How do you get a grip on a surface where greasy and charged side chains sit side by side? That was the problem posed by an excisionase-family DNA binding domain-containing protein from Actinoplanes. Its site mixed leucines, isoleucine and proline, which favor burial, with arginines and a serine, which need polar partners when they give up water.

The target, possibly one domain of the full protein, had this sequence: MLCMTQVPPQETASKPELLTAKEAGEALGGVSDETVNRWARDGRIACITLPSGQRRFRREVIDAILAGNTAA

We started from this 85-residue minibinder: SDVTIWVEKEEDGNTINFFALSKDAVGVVEIDSKKRTFGIMVQIGSVTVTTVLPGLSPEEIKELKKKAKEIAEKLAEIIKKALAQ

Computed backbone of the complex, before any changes:
């Protein structure tokens, strides 16, 4: 089983595909929501902007950042 | 392409978001009971369209909350058709 498939990006039914800025910051190792929002404002992280102006971040975007941090 | 519906309710109970999510697109229905607004956003690729209807009565907010999932499902169908081209 383990050797028959590549492990794609993990997907679980209970895990949201969108993160708040706070959740994204936690996933990035303790970055504040203010900093994440600043990065998004500056175009450094792709985001989804809600009608209210609040932001959401796709988990795949955050995971890609983390994968680059671990590849070093 | 599959589109997944998710619901997010803020802790203060004032804002509810219904999301229609796919890999390359997102639709949002947002209802803010405190501001009395109804918002719709659709993002496909690099294009985003957002519309906000302000000035709703409490009764209109209540009715939109009842219909919000249906509206999000319709956004999901629009997204599916757009991505199938």
């Amino acid at each position: 089983m383990l050797c028959m498939t590549q492990v794609p990006p993990q997907e679980t039914a209970s895990k949201p595909e969108l993160l708040t800025a706070k959740e994204a910051g936690e996933a990035l190792g303790g970055v504040s929501d203010e900093t994440v929002n600043r990065w998004a404002r500056d175009g450094r992280i792709a985001c989804i902007t809600l009608p209210s102006g609040q932001r959401r971040f796709r988990r795949e975007v955050i995971d890609a950042i983390l994968a680059g941090n671990t590849a070093a | 392409s599959d589109v997944t519906i998710w619901v997010e309710k803020e802790e203060d109970g004032n804002t509810i978001n219904f999301f229609a999510l796919s890999k390359d697109a997102v639709g949002v229905v947002e209802i803010d009971s405190k501001k009395r607004t109804f918002g719709i956003m659709v993002q496909i690729g690099s294009v985003t369209v957002t519309t906000v209807l302000p000035g709703l009565s409490p009764e209109e907010i209540k009715e939109l909350k009842k219909k919000a999932k249906e509206i999000a499902e319709k956004l999901a169908e629009i997204i599916k058709k757009a991505l199938a081209q």

Every structure here was computed, and every change in binding was a prediction rather than a measurement.

At the start, the binder laid its strands across the site. Its F19, L21, V26 and V28 covered the target's L18, I48 and L50, while its V28, E30, M41, T50 and V52 gathered around target P51. Binder E8 formed a salt bridge with target R56, binder E30 hydrogen-bonded to target S52, and the backbone of binder S22 and A25 did so to target R58. In each round, a script made replacements in the best design so far, which I'll call the reference. Replacements always name binder residues.

Round 1 tried E30W+M41Q, and it ranked worse. E30 had hydrogen-bonded to both the side chain and the backbone of target S52, and M41 had rested against target P51. The variant could not be placed reliably, so its contacts were unknown. Plausibly, tryptophan could not stand in for a carboxylate as an acceptor, and glutamine was a poorer neighbor for a proline ring.

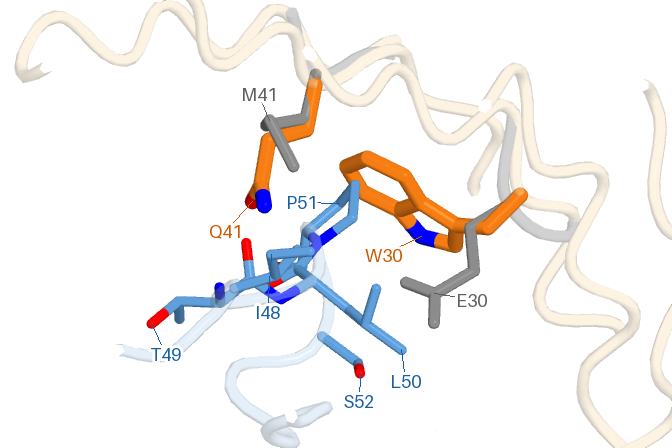
E30W+M41Q laid onto the earlier pose near target P51 and S52, with old side chains in gray, new ones in orange and target residues in blue. The close-ups each come from a single predicted structure, whose polar contacts are dashed; the discussion ignores those that don't recur across predictions.

In round 2, T4V+L21G was predicted to be beneficial and became the reference. T4, on the first strand, had made no lasting contact, whereas valine packed against target A13, S14 and K15. On the second strand, position 21 gave up target L18 and only grazed P16. The pose shifted: binder W6 now met target K15 and L18, and binder D2 met A13, while F19 lost target R56 and V28 lost target P51. Removing a side chain may have let the sheet settle differently, though either replacement could have earned the gain.

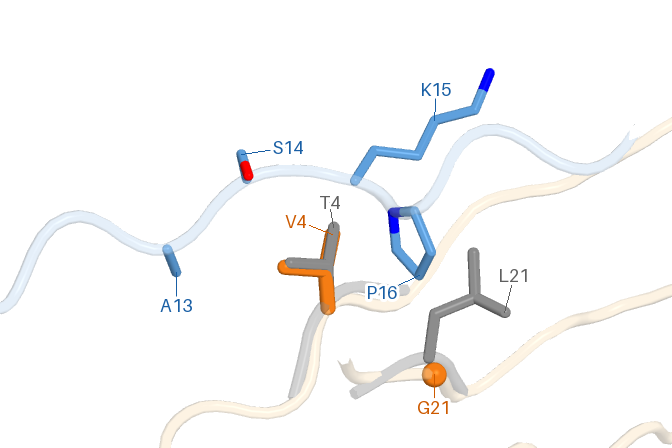
T4V+L21G, with the old binder laid onto the new pose, beside target A13, S14, K15 and P16.

Round 3 brought V4L+F19W, and computed binding went down. Tryptophan kept the phenylalanine's contacts with target L18 and L50 and added I48 and R56, while leucine at position 4 lost target A13. So a broader reach was no guarantee of a better design. Perhaps one of the larger side chains fitted awkwardly, or the A13 contact was missed.

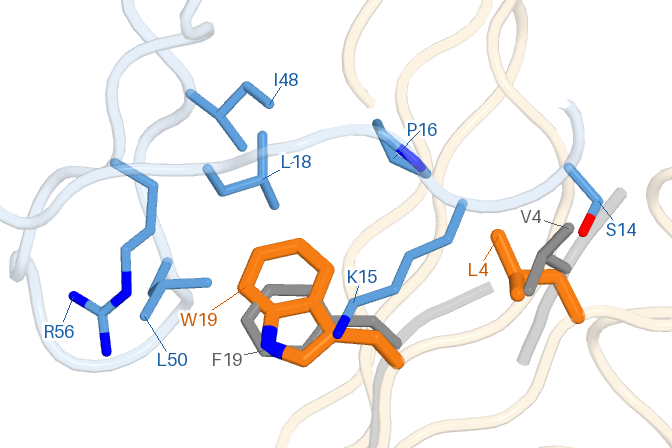
V4L+F19W with target S14, K15, L18, I48, L50 and R56.

With E8L+E10A, round 4 ranked far worse. In the reference, both glutamates, one on the first strand and one in the following loop, formed salt bridges with target R56. The variant had no dependable pose. The likely cost was leaving that arginine with hydrocarbon where its countercharges had been.

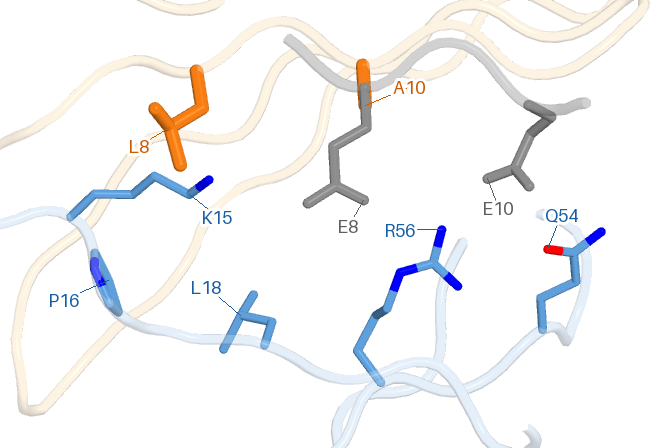
E8L+E10A laid onto the earlier pose, near target K15, L18, Q54 and R56.

Round 5 introduced N17K+T51V, which made the design more likely to bind, by the model, and both were carried forward. N17, on the second strand, had only brushed target L50 and R56. Lysine packed against L50, presumably through its long hydrocarbon stem, and binder M41 gained target I48. That packing may have outweighed a positive charge near R56 and the loss of binder E10's salt bridge. Position 51 stayed off the interface, but valine suits strands, so it may have contributed too.

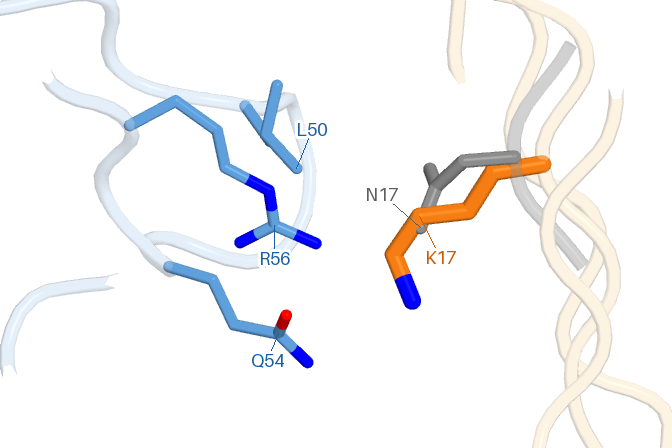
N17K beside target L50, Q54 and R56.

In round 6, F19M+E30Y was predicted to be strongly deleterious. F19 had covered target L18 and L50, and E30, on the third strand, had held the target's loop at P51 and S52. No trustworthy pose emerged. Trading a flat ring for a flexible chain could have hurt, as could trading a compact carboxylate for a bulky phenol.

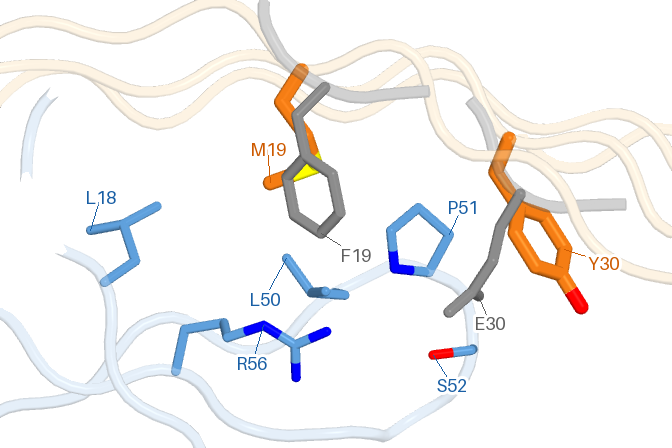
F19M+E30Y with target L18, L50, P51 and S52.

Round 7 tested K23M+I40D, and computed binding fell sharply. K23, in a loop, had hydrogen-bonded to target R58 through its backbone, which methionine could in principle also do. I40, on the fourth strand, had scarcely reached target P51. Those contacts explained little, and the variant's placement was uncertain. One possibility was that a charge at a hydrophobic strand position upset the binder's own fold.

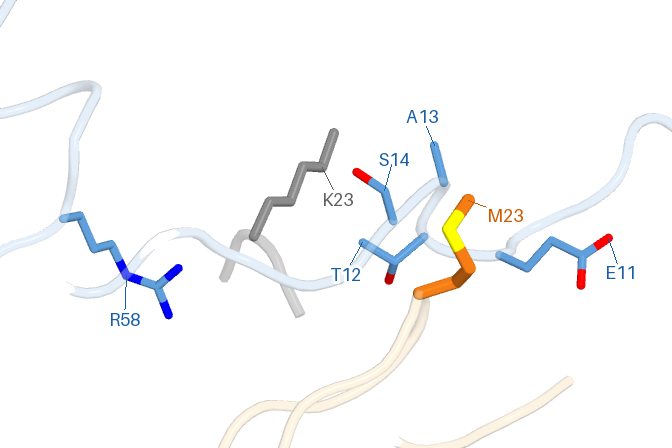
K23M laid onto the earlier pose, with target E11, T12, A13, S14 and R58.

E30L+M41R, in round 8, ranked far worse. The model found no convincing arrangement for it, so we can only reason from the old contacts. Leucine's side chain could not reproduce the hydrogen bonds to target S52, and arginine put a charge where methionine had lain against the target's nonpolar I48 and P51. Either might have been enough.

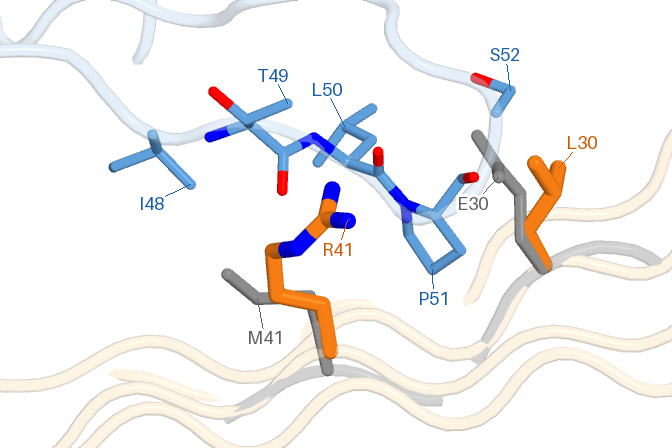
E30L+M41R laid onto the earlier pose, near target I48, P51 and S52.

Round 9 made S1Q+D2N, which was predicted to be neutral, and the reference stayed. Position 1 had no stable contact before or after. Position 2 went from skimming target E11 and T12 to packing against A13. Apparently this end of the chain had little influence, as is common for termini.

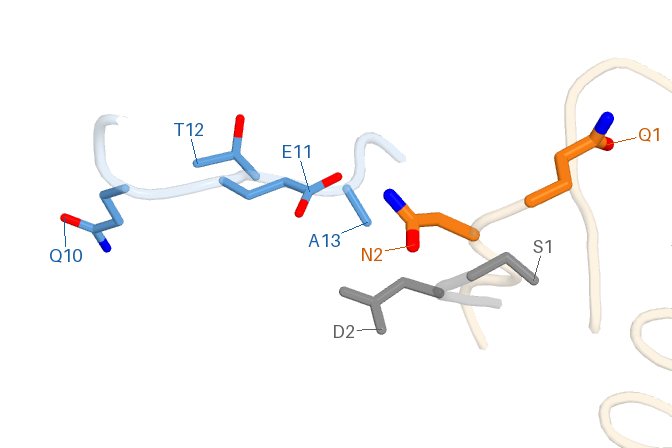
S1Q+D2N beside target Q10, E11, T12 and A13.

In round 10, F19I+E30L left the design much less likely to bind, by the model. Again the ring over target L18 and L50 disappeared together with the carboxylate at target S52, and again the pose was unresolved. Both new side chains were hydrophobic, which suggested that greasiness alone could not replace the shape or the hydrogen bonding of the original pair.

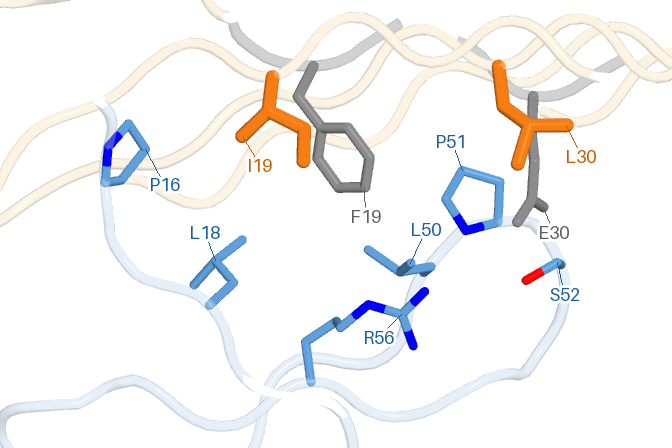
F19I+E30L with target L18, L50, P51 and S52.

Round 11 tried K9E+E60Q, and computed binding went up, giving us a new reference. Neither position 9, on the first strand, nor position 60, on the helix, had a persistent contact with the target in either design. The interface contacts did not explain this gain.

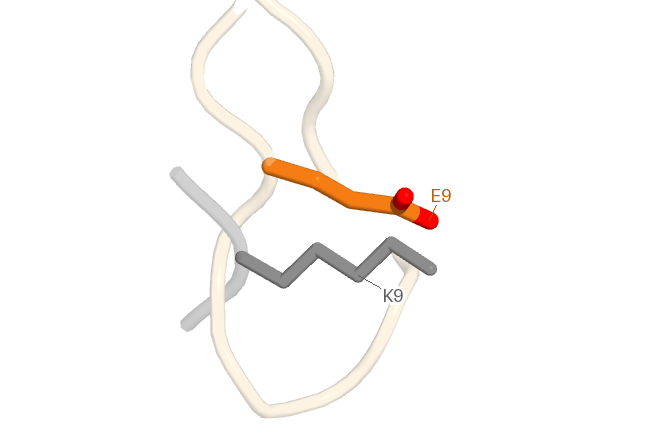
K9E, with no target residue close enough to be drawn.

For round 12 the replacements were E8K+K17M, and they were predicted to be highly deleterious. Lysine at position 8 lost the salt bridge to target R56 and found no other partner. Methionine at 17 only grazed target L50 and R56, and binder M41 let go of target I48. The charge reversal facing an arginine was the natural suspect, although the looser packing could have shared the blame.

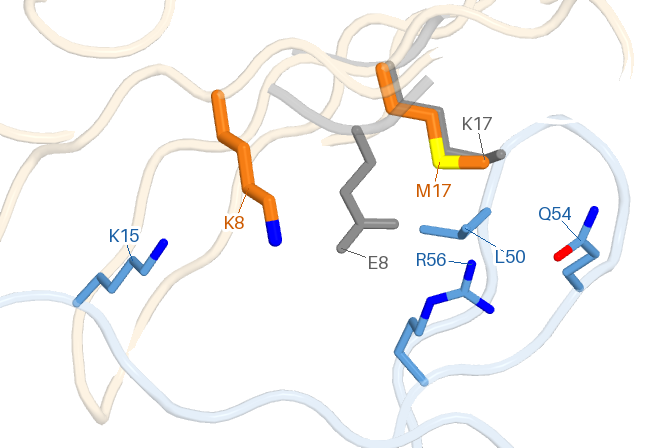
E8K+K17M with target K15, L50, Q54 and R56.

Round 13, E10D+E30K, ranked far worse. E10 by then made only glancing contact with target Q54, and aspartate preserved its charge. E30, however, still held target S52, and a lysine side chain cannot accept a hydrogen bond from a backbone amide. That made E30K the likelier cause, though there was no reliable pose to check.

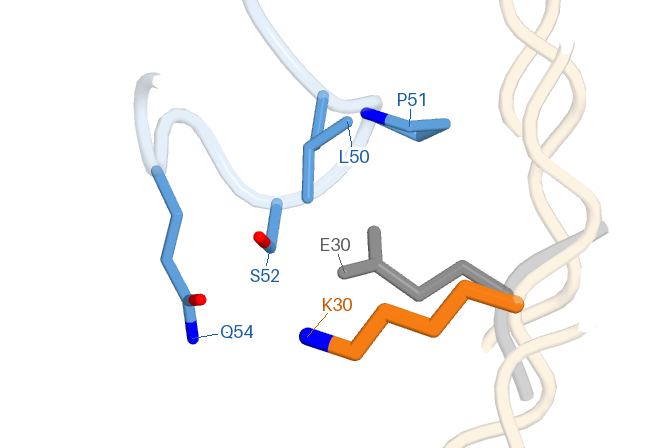
E30K laid onto the earlier pose, near target L50, P51, S52 and Q54.

In round 14, G21M+D24N lowered computed binding. Where glycine had hardly met target P16, methionine packed against P16, L18, I48 and R58. Meanwhile binder V4 exchanged target S14 for P16, and loop position 24 remained at the fringe of R58. As in round 2, the design with glycine at 21 came out ahead, hinting that bulk there interfered with the seating of the first strand.

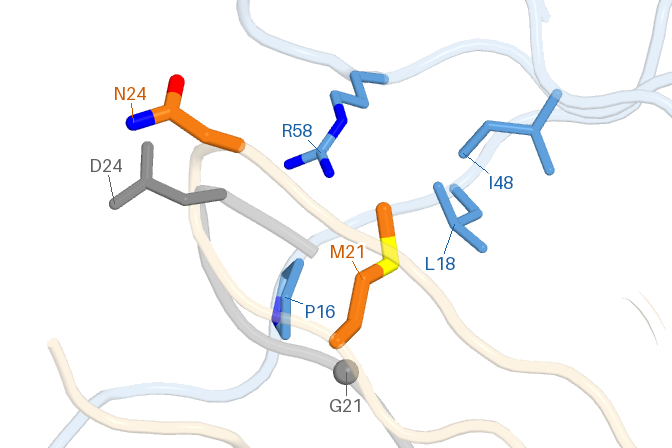
G21M+D24N with target P16, L18, I48 and R58.

Round 15 gave V52T+K66E, which ranked about the same and was not kept. On the fifth strand, valine had packed against target P51, whereas the similarly shaped but more polar threonine only brushed it. Position 66, on the helix, had no regular contact either way. This edge of the P51 patch seemed tolerant, unless the two replacements offset each other.

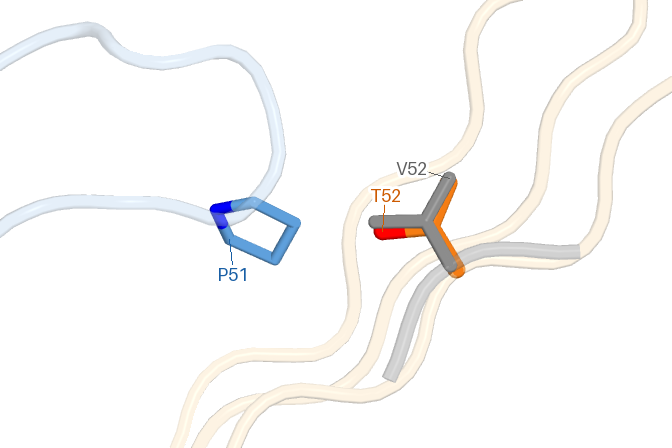
V52T beside target P51.

In round 16, E8A+K17E was predicted to be deleterious. Alanine lost the salt bridge to target R56, and binder M41 lost target I48. Glutamate at 17 still packed against target L50, and binder E10 regained its bridge to R56. That substitute pairing may explain why the drop was milder than in rounds 4 and 12, which also removed E8.

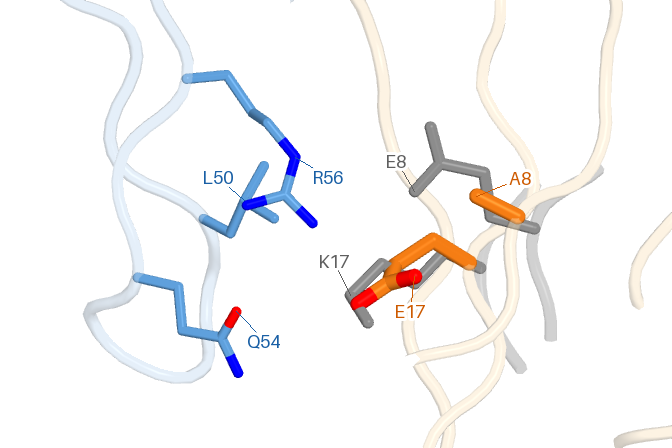
E8A+K17E with target L50, Q54 and R56.

The best design overall was therefore the reference from round 11, carrying T4V+K9E+N17K+L21G+T51V+E60Q. It ranked far better than the start, and its interface was predicted with confidence.

Its sequence was: SDVVIWVEEEEDGNTIKFFAGSKDAVGVVEIDSKKRTFGIMVQIGSVTVTVVLPGLSPEQIKELKKKAKEIAEKLAEIIKKALAQ

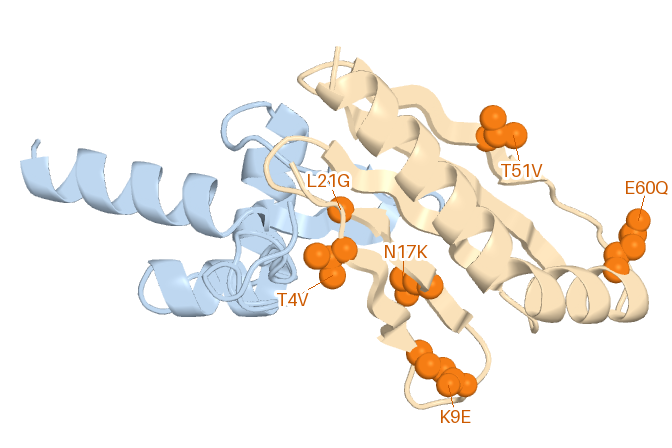
The whole final complex, with the target in pale blue, the binder in pale orange and the side chains that differ from the start as orange spheres.

So what did this target want from a binder? The predictions favored a hydrophobic center held between polar anchors. The anchors were a glutamate at binder position 8 for target R56, a glutamate at 30 for target S52, and the backbone of binder S22, K23 and A25 for target R58. In the center, they favored phenylalanine at 19 over target L18 and L50, with the binder's nonpolar V26, V28 and M41 covering target I48, L50 and P51. Around it, the better designs combined valine at 4 with glycine at 21, in a pose that brought binder W6 onto target K15, P16 and L18, and they laid the long side chain of K17 against target L50.

The predictions disfavored removing or reversing the charge at 8 or 30, adding bulk at 21, exchanging F19, and putting polar or charged side chains at 40 or 41. Because replacements always came in pairs, each of these preferences remained an inference. The best supported was to keep E8 and E30, since every design that gave up either one ranked worse.